# A minibinder against a PF05258 family protein

The target is a PF05258 family protein from Leptospira borgpetersenii, or possibly one domain of it: MKEDLIPSKKIETSEFNVILSQMGITEDNLRERIFVHTLRNRWKEIVGPVFASHSEIDSIRSNRLRILVSHNAYKQELLFLQNRIIRESVRFVGKGIVRSIEISIGKLTTFYSPVLPETKEKKA

The starting design is a helical minibinder of 68 residues: SLSSEERIALHAKLNPEASEFIYDEFAKALVARGLKPTPKMAEVVSSIAGGDPEAFMRRYKKVKEAAQ

Modelled complex:
């Protein structure tokens, strides 16, 4: 078996799991957070700018992508796009991660300190 | 089959933007629990994210400062 195919790992599996749990993060929870992060970064590309500005990804649970929207009208429109959302998600997180969507209405809570300053300011 | 940490590391390699996120998630978890990172914790995080332990330690410091 070639060690080059797997990242260098010097920590024994049992010790790795003990140390991981000491930090309060399970492997499954970490994987779900990584998938959500990946889809959040691509959300505008998946649903387009209008829906992206009125919705946010909340979580992935049991292969269901939970989406929060600001108004009921966006819920209806996103439901029509379910198959497209699932198909586009495959490009970024792989097959089988998102098999359906769930949409709830509420105040958008994502308040990231984003990257907002798109300071592509032209220098004169 | 691959272990959990190996699957996560492969995902991080295929999605380079995920490495900083992984560092941040562990740093936030430590800050929330009032824990200081140990060398072994830094080794575990870096083995998952594909970087080195010093990169994690720098990220932890930034996350802790931002939480103040």
């Amino acid at each position: 078996m070639k060690e080059d195919l797997i990242p260098s790992k010097k920590i024994e599996t049992s010790e790795f799991n003990v140390i991981l749990s000491q930090m309060g993060i399970t492997e499954d929870n970490l994987r779900e957070r990584i998938f959500v992060h990946t889809l959040r970064n691509r959300w505008k590309e998946i649903v387009g700018p209008v829906f992206a500005s009125h919705s946010e990804i909340d979580s992935i649970r049991s292969n269901r992508l939970r989406i929060l929207v600001s108004h009921n009208a966006y819920k209806q429109e996103l439901l029509f796009l379910q198959n497209r959302i699932i198909r586009e998600s495959v490009r970024f997180v792989g097959k089988g991660i998102v098999r359906s969507i769930e949409i709830s209405i509420g105040k958008l809570t994502t308040f990231y300190s984003p990257v907002l300053p798109e300071t592509k300011e032209k220098k004169a | 089959s691959l272990s959990s940490e190996e699957r996560i590391a492969l995902h991080a390699k295929l999605n380079p933007e995920a490495s900083e996120f992984i560092y941040d998630e562990f740093a936030k978890a430590l800050v929330a629990r009032g824990l200081k990172p140990t060398p072994k914790m830094a080794e575990v995080v870096s083995s998952i994210a594909g970087g080195d332990p010093e990169a994690f330690m720098r990220r932890y410091k930034k996350v802790k400062e931002a939480a103040q």

The site is mostly helical. The target's Phe16, Ile19, Leu20, Met23, Ile25, Leu30 and Ile34 form a hydrophobic surface bordered by Glu15, Glu27, Arg31, Arg33 and His37, and the binder meets it with helices 1, 2 and 3. All structures and binding outcomes here are computed, with no measurement behind them.

## Helix 3 and the neighbourhood of target Phe16

Step 1 is S47I, and predicted binding comes out weaker than for the starting design. The binder's Ser47, on helix 3, only grazes target Phe16. Isoleucine offers more hydrophobic surface, but the variant cannot be placed reliably, so contacts do not explain the loss. Serine stays.

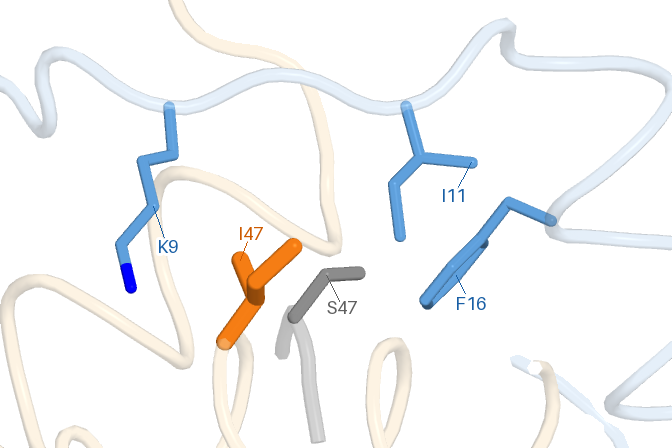
S47I beside target Lys9, Ile11 and Phe16, with the old side chain gray, the new one orange and target residues blue. Dashes in these pictures mark polar contacts in a single prediction; the description keeps to bonds found in a majority of the models.

Under S3A+I48L, step 2, interaction with the target is predicted to be favoured, and both substitutions carry forward. Binder position 3, in a loop, makes no steady contact either way. On helix 3, Leu48 keeps the packing on target Phe16 but gives up target Leu30. Meanwhile, binder Arg7 gains a hydrogen bond to the target's Lys95 backbone and packs on its Ile97, so the benefit may be indirect.

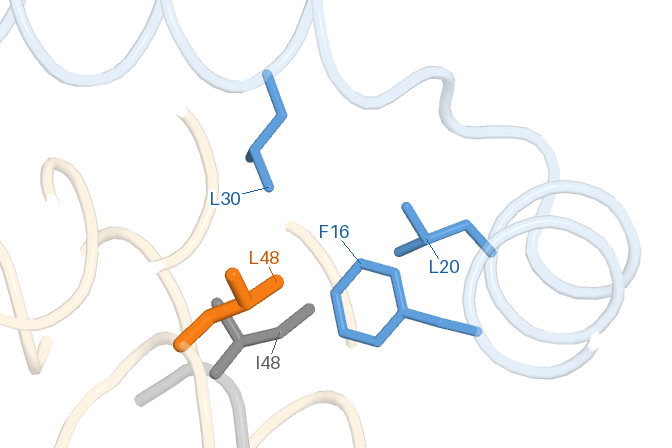
I48L with target Phe16, Leu20 and Leu30.

## Helix 2 and its surroundings

There is reason to expect that F21V+L48F, step 3, makes binding weaker, and the pair is dropped. On helix 2, Val21 still meets target Arg33, Ile34 and His37, as Phe21 does, while binder Phe48 reaches target Thr13 as well as Phe16. The binder shifts, however, and its Phe26 leaves target Leu30. Shrinking one side chain while enlarging another may upset the seating.

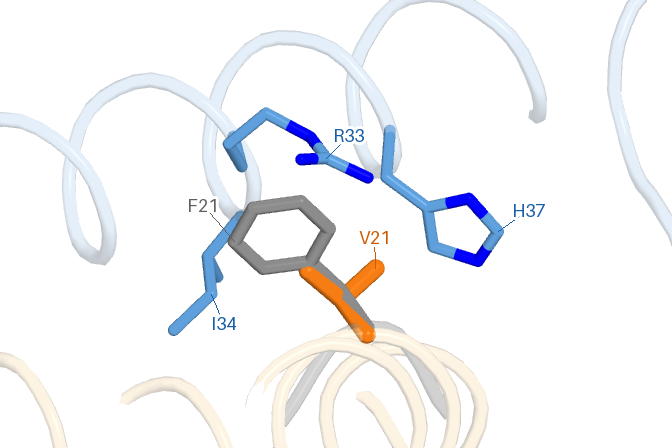
F21V with target Arg33, Ile34 and His37, the old binder laid onto the new pose.

Relative to the best design so far, E17L+L30F in step 4 gives a far poorer predicted binder and is discarded. On helix 2, Glu17 skims target His37 and Asn41, and binder Leu30 rests on target Met23. The variant has no dependable placement; crowding by the new ring is one possible cause.

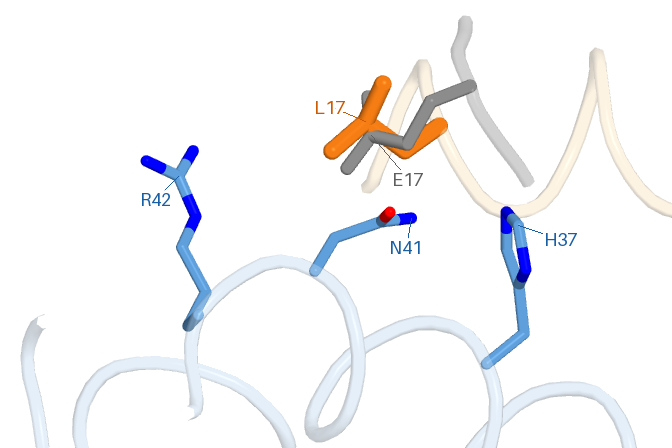
E17L near target His37, Asn41 and Arg42.

With E25M+R33A+E43F, step 5, modelled binding comes out far weaker, and none is kept. Beforehand, binder Glu25 forms a salt bridge with target Arg33, the binder's own Arg33 lies against target Met23 and Gly24, and its Glu43 brushes target Ile11. No convincing complex emerges. Methionine cannot keep the bridge and alanine lacks arginine's reach, so either loss could contribute.

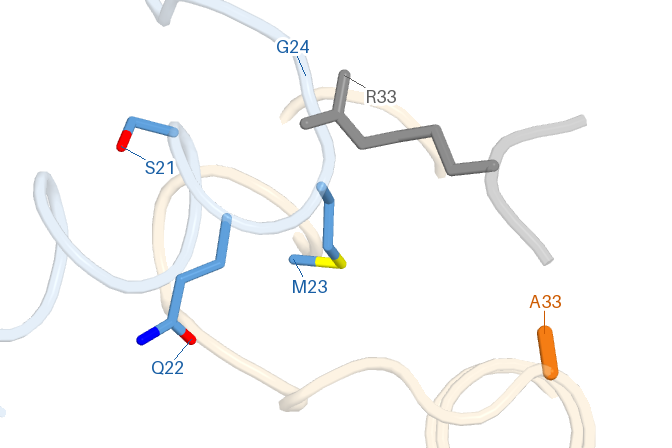
Binder R33A near target Gln22, Met23 and Gly24, the variant laid onto the earlier pose.

Under F21Y, step 6, the interaction is expected to be essentially unaffected, so Phe21 stays. The binder's tyrosine covers target Arg33, Ile34 and His37 just as phenylalanine does, although binder Ser1 loses its backbone hydrogen bond to target Glu27. The shared ring seems to do the work, with the hydroxyl simply tolerated.

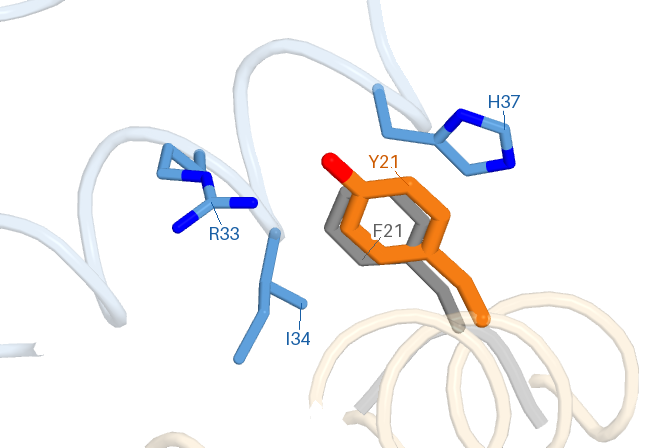
F21Y against target Arg33, Ile34 and His37.

## Helix 1 and the charged rim

We can expect E5Q+I8V, step 7, to make binding neither stronger nor weaker, and it is not retained. Binder Glu5 lies on target Phe16 and makes a backbone hydrogen bond to target Glu27, despite their like charges. Gln5 keeps the packing and bonds instead to the target's Ile11 backbone. Binder Val8 retains target Arg31 but loses Ile34, so charge relief and reduced packing may cancel.

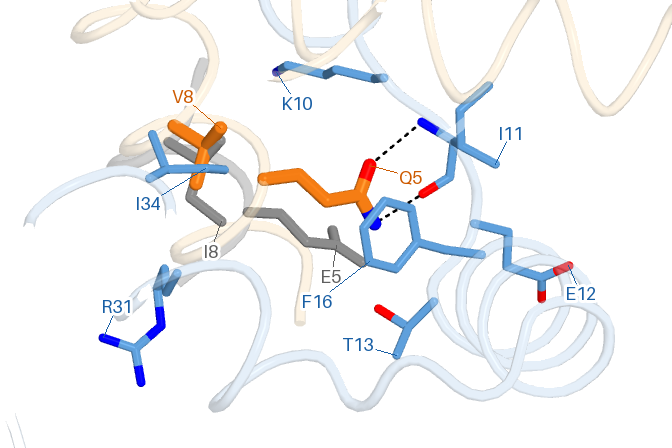
E5Q+I8V with target Ile11, Phe16, Arg31 and Ile34.

Against the best design so far, E5W+R7L+F21H in step 8 makes a poorer predicted binder and is set aside. Binder Trp5 stays on target Phe16 and hydrogen-bonds to Thr13; binder His21 bonds to target His37 but leaves target Arg33. Binder Leu7 merely brushes target Phe35, giving up arginine's contacts with Lys95 and Ile97. The new hydrogen bonds apparently do not repay the losses.

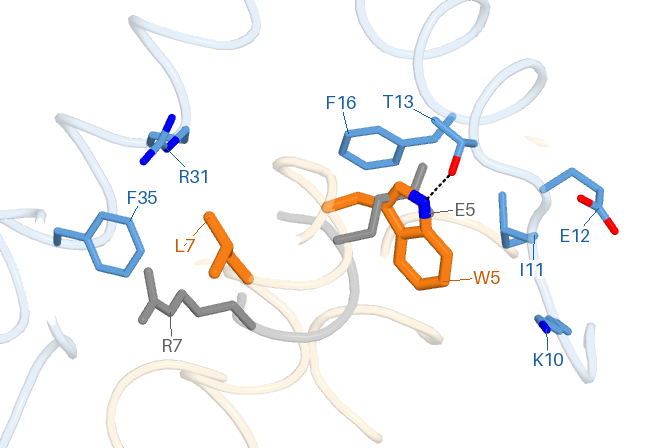
E5W+R7L with target Thr13, Phe16, Arg31 and Phe35.

With E5K, step 9, computed binding comes out stronger, and this becomes the best design so far. Binder Lys5 preserves the packing on target Phe16 and the backbone hydrogen bond to target Glu27, while binder Val44 gains target Met23. No salt bridge appears for the lysine, so the likely benefit is replacing repulsion near Glu27 with a compatible charge.

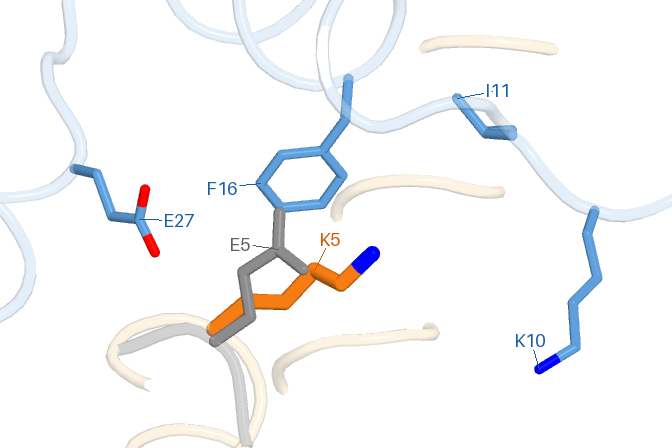
E5K with target Lys10, Ile11, Phe16 and Glu27.

## The hydrophobic centre and its flanks

Under F21H+L48D, step 10, interaction is predicted to be strongly disfavoured, and neither substitution survives. The variant finds no reliable binding mode. Binder Leu48 normally lies on target Phe16, where a carboxylate would probably be costly to strip of water. Replacing the binder's Phe21 over target Arg33, Ile34 and His37 may add to that cost.

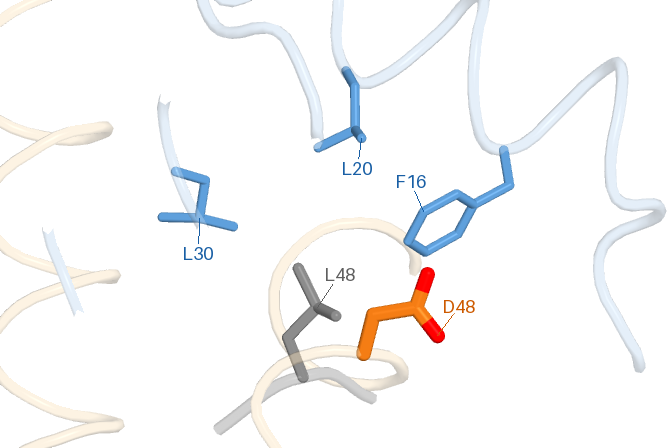
L48D near target Phe16, Leu20 and Leu30, the variant laid onto the earlier pose.

There is reason to expect that R7Q+I22F, step 11, makes binding far weaker, so it is dropped. Binder Gln7 keeps the bond to the target's Lys95 backbone but loses Ile97. On helix 2, Phe22 extends from target Ile34 to target Leu30. The binder moves, and its Lys5 loses target Phe16 and Glu27, perhaps because the larger ring needs a different seating.

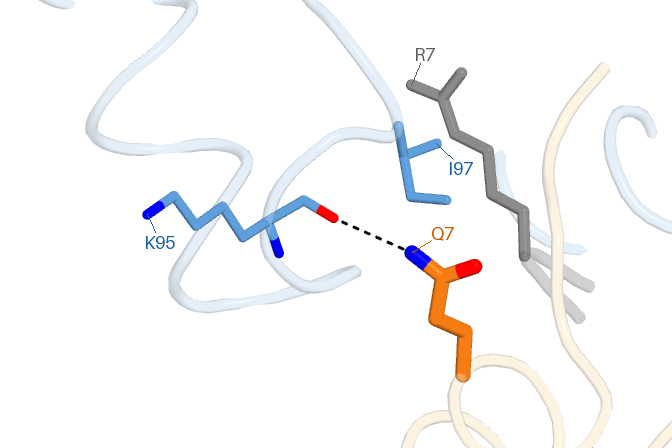
R7Q with target Lys95 and Ile97, the old binder laid onto the new pose.

Compared with the best design so far, I22T in step 12 yields a far poorer predicted binder, and Ile22 remains. This binder residue sits against target Ile34, and with threonine the complex is no longer well defined. Threonine is also beta-branched but smaller and polar, which suggests that the position needs isoleucine's hydrophobic bulk.

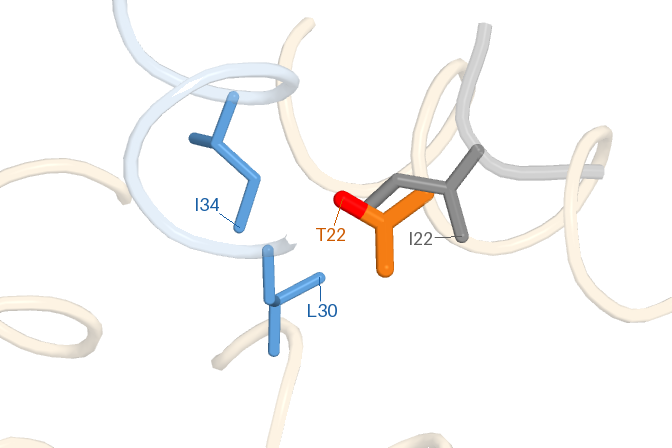
I22T beside target Leu30 and Ile34.

With R7D+I8D, step 13, predicted binding comes out weaker, and the pair is rejected. Binder Asp7 trades target Lys95 and Ile97 for a salt bridge with Arg31, while binder Asp8 loses isoleucine's packing on target Arg31 and Ile34. The binder repositions, taking its Lys5 off target Phe16 and Glu27. The new charge pair seems a poor substitute for those contacts.

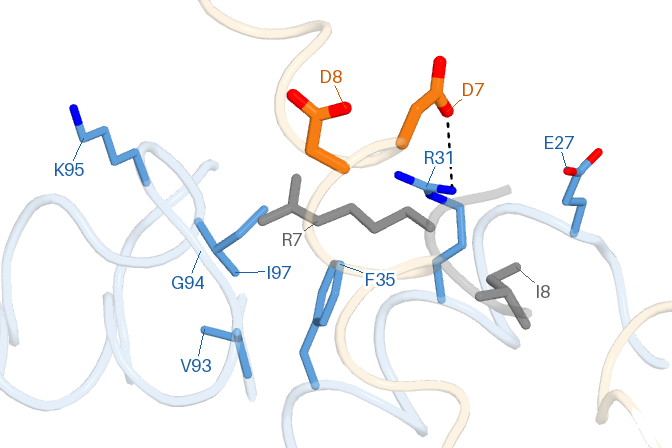
R7D+I8D with target Glu27, Arg31, Phe35, Lys95 and Ile97.

Under F26L+S47I, step 14, the modelled interaction is favoured, and both substitutions carry forward. On helix 2, Leu26 keeps target Met23 and Leu30 while releasing Leu20 and Ile25. Binder Ile47 packs against target Ile11 and Phe16, where serine hardly makes contact. The binder's Glu43 also settles on target Ile11, and its Phe56 on target Met23. Since S47I alone weakens predicted binding in step 1, its value appears to depend on context, whether the smaller Leu26 or the substitutions adopted in between.

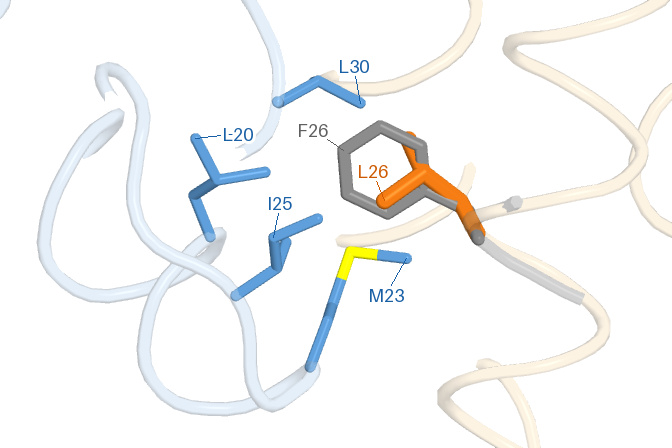
F26L among target Leu20, Met23, Ile25 and Leu30.

## The edges of helices 2 and 3

We should expect E17Y+F21M, step 15, to make binding far weaker, and it is not kept. Binder Glu17 only skirts target His37 and Asn41, whereas binder Phe21 lies across target Arg33, Ile34 and His37. The variant has no trustworthy placement. Flexible methionine may replace a flat ring poorly, or tyrosine may crowd the edge.

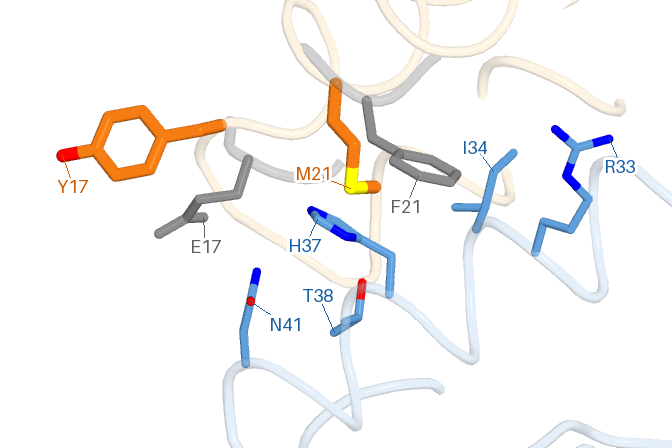
E17Y+F21M near target Arg33, Ile34, His37 and Asn41, the variant laid onto the earlier pose.

Relative to the best design so far, F21L+E25Y+K40M in step 16 makes a much poorer predicted binder and is discarded. Along with the binder's Phe21 ring, it removes the charges that pair binder Glu25 with target Arg33 and binder Lys40 with target Glu15. No clear complex results, and the effects of these losses cannot be separated.

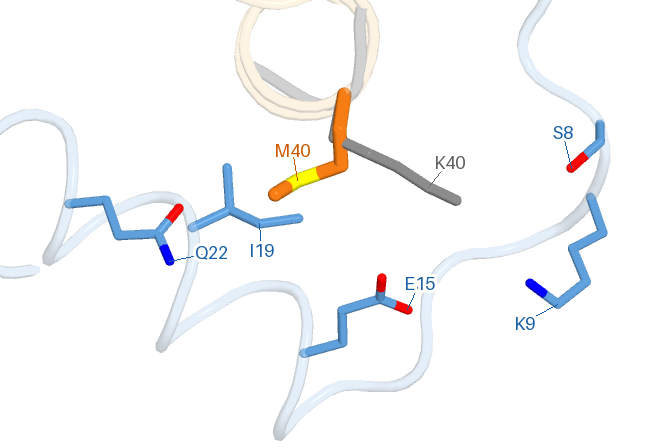
K40M near target Lys9, Glu15 and Ile19, the variant laid onto the earlier pose.

With L14E+E43Q+A55K, step 17, computed binding comes out stronger, and all three are adopted. On helix 3, Gln43 rests on target Ile11 just as glutamate does. Binder positions 14, on helix 1, and 55, on helix 4, have no steady target contact before or after. The contacts do not explain this gain.

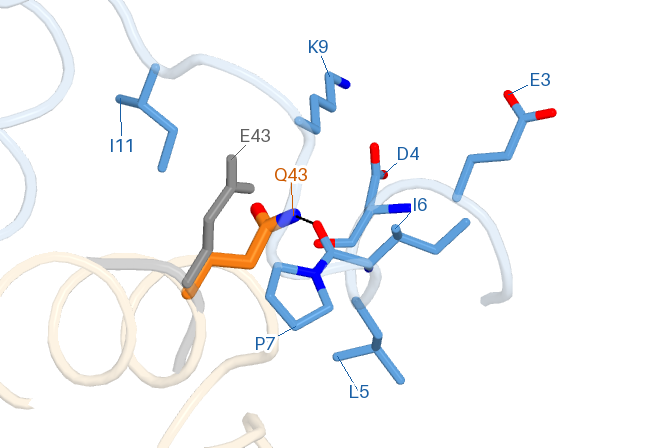
E43Q with target Ile6, Pro7, Lys9 and Ile11.

Under K5H+F21H+M41F, step 18, interaction is expected to be strongly disfavoured, and none is retained. The variant cannot be positioned with confidence. It alters binder Lys5 at target Thr13, Phe16 and Glu27, binder Phe21 around target Ile34, and binder Met41 against target Ile19, Gln22 and Met23. A rigid ring may fit badly where methionine can bend, though either histidine could also be responsible.

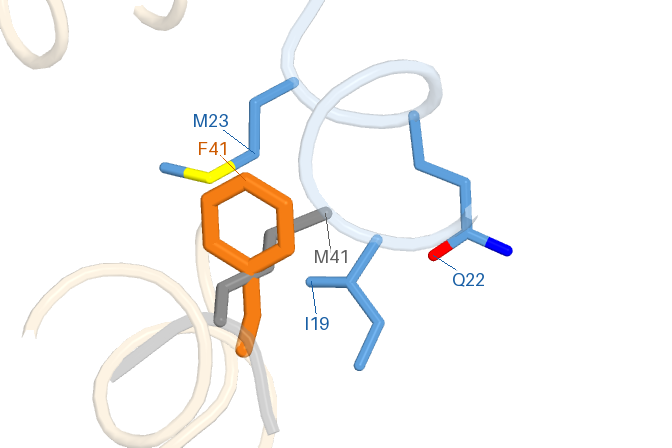
M41F near target Ile19, Gln22 and Met23, the variant laid onto the earlier pose.

There is reason to expect that E17L+L26I+L35I, step 19, makes binding far weaker, and it is set aside. Binder Leu17, like glutamate, only grazes target His37. Binder Ile26 exchanges target Met23 and Leu30 for Ile25, and the binder's loop residue 35 goes from brushing target Gln22 to packing on Met23. The binder shifts and its Phe56 loses that methionine. Beta-branching at 26 may disturb the fit, but it is not tested alone.

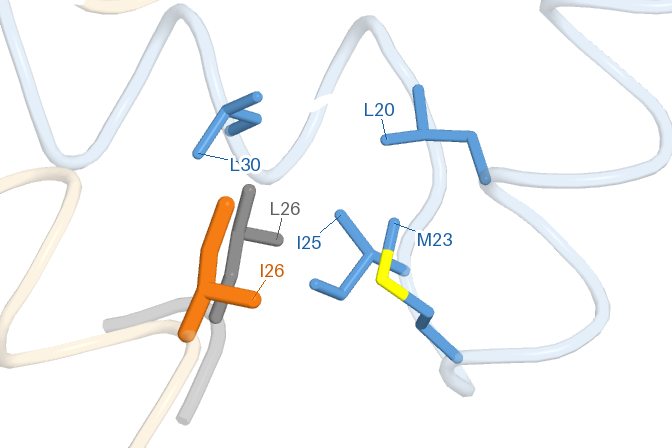
L26I with target Leu20, Met23, Ile25 and Leu30.

## The interface as a whole

The best design overall comes from step 17 and carries S3A+E5K+L14E+F26L+E43Q+S47I+I48L+A55K. Its modelled interface is confident, and its predicted binding is far better than that of the start.

Its sequence is: SLASKERIALHAKENPEASEFIYDELAKALVARGLKPTPKMAQVVSILAGGDPEKFMRRYKKVKEAAQ

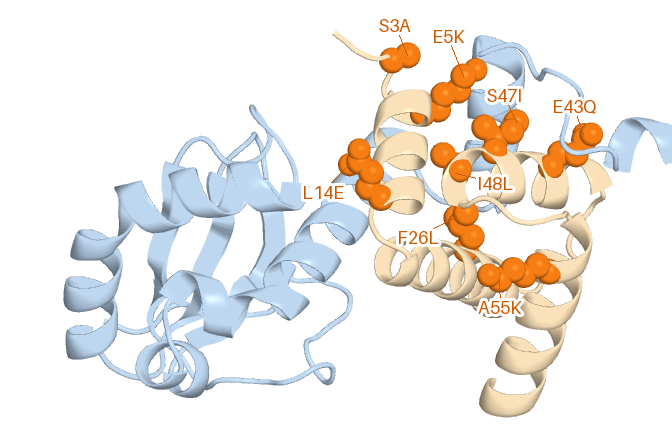
The whole final complex, target pale blue and binder pale orange, with side chains that differ from the start as orange spheres.

The predictions favour a closely fitted hydrophobic centre. Binder Ile22 covers target Ile34; binder Leu26, Leu30, Met41 and Phe56 surround target Met23; and binder Val44, Ile47 and Leu48 gather on target Phe16, with Leu26 and Ile47 supported only as a pair. Binder position 21 suits phenylalanine or tyrosine. Every variant with another residue there fares worse, though always alongside other substitutions.

At the rim, they favour compatible charges and long polar side chains: binder Lys5 near target Glu27, binder Arg7 reaching the target's Lys95 backbone, and binder Glu25 and Lys40 paired with target Arg33 and Glu15, respectively. They argue against a small polar residue at binder position 22 and, less directly because the substitutions come in combination, against acids at 8 and 48 or larger rings at 22, 30, 41 and 48.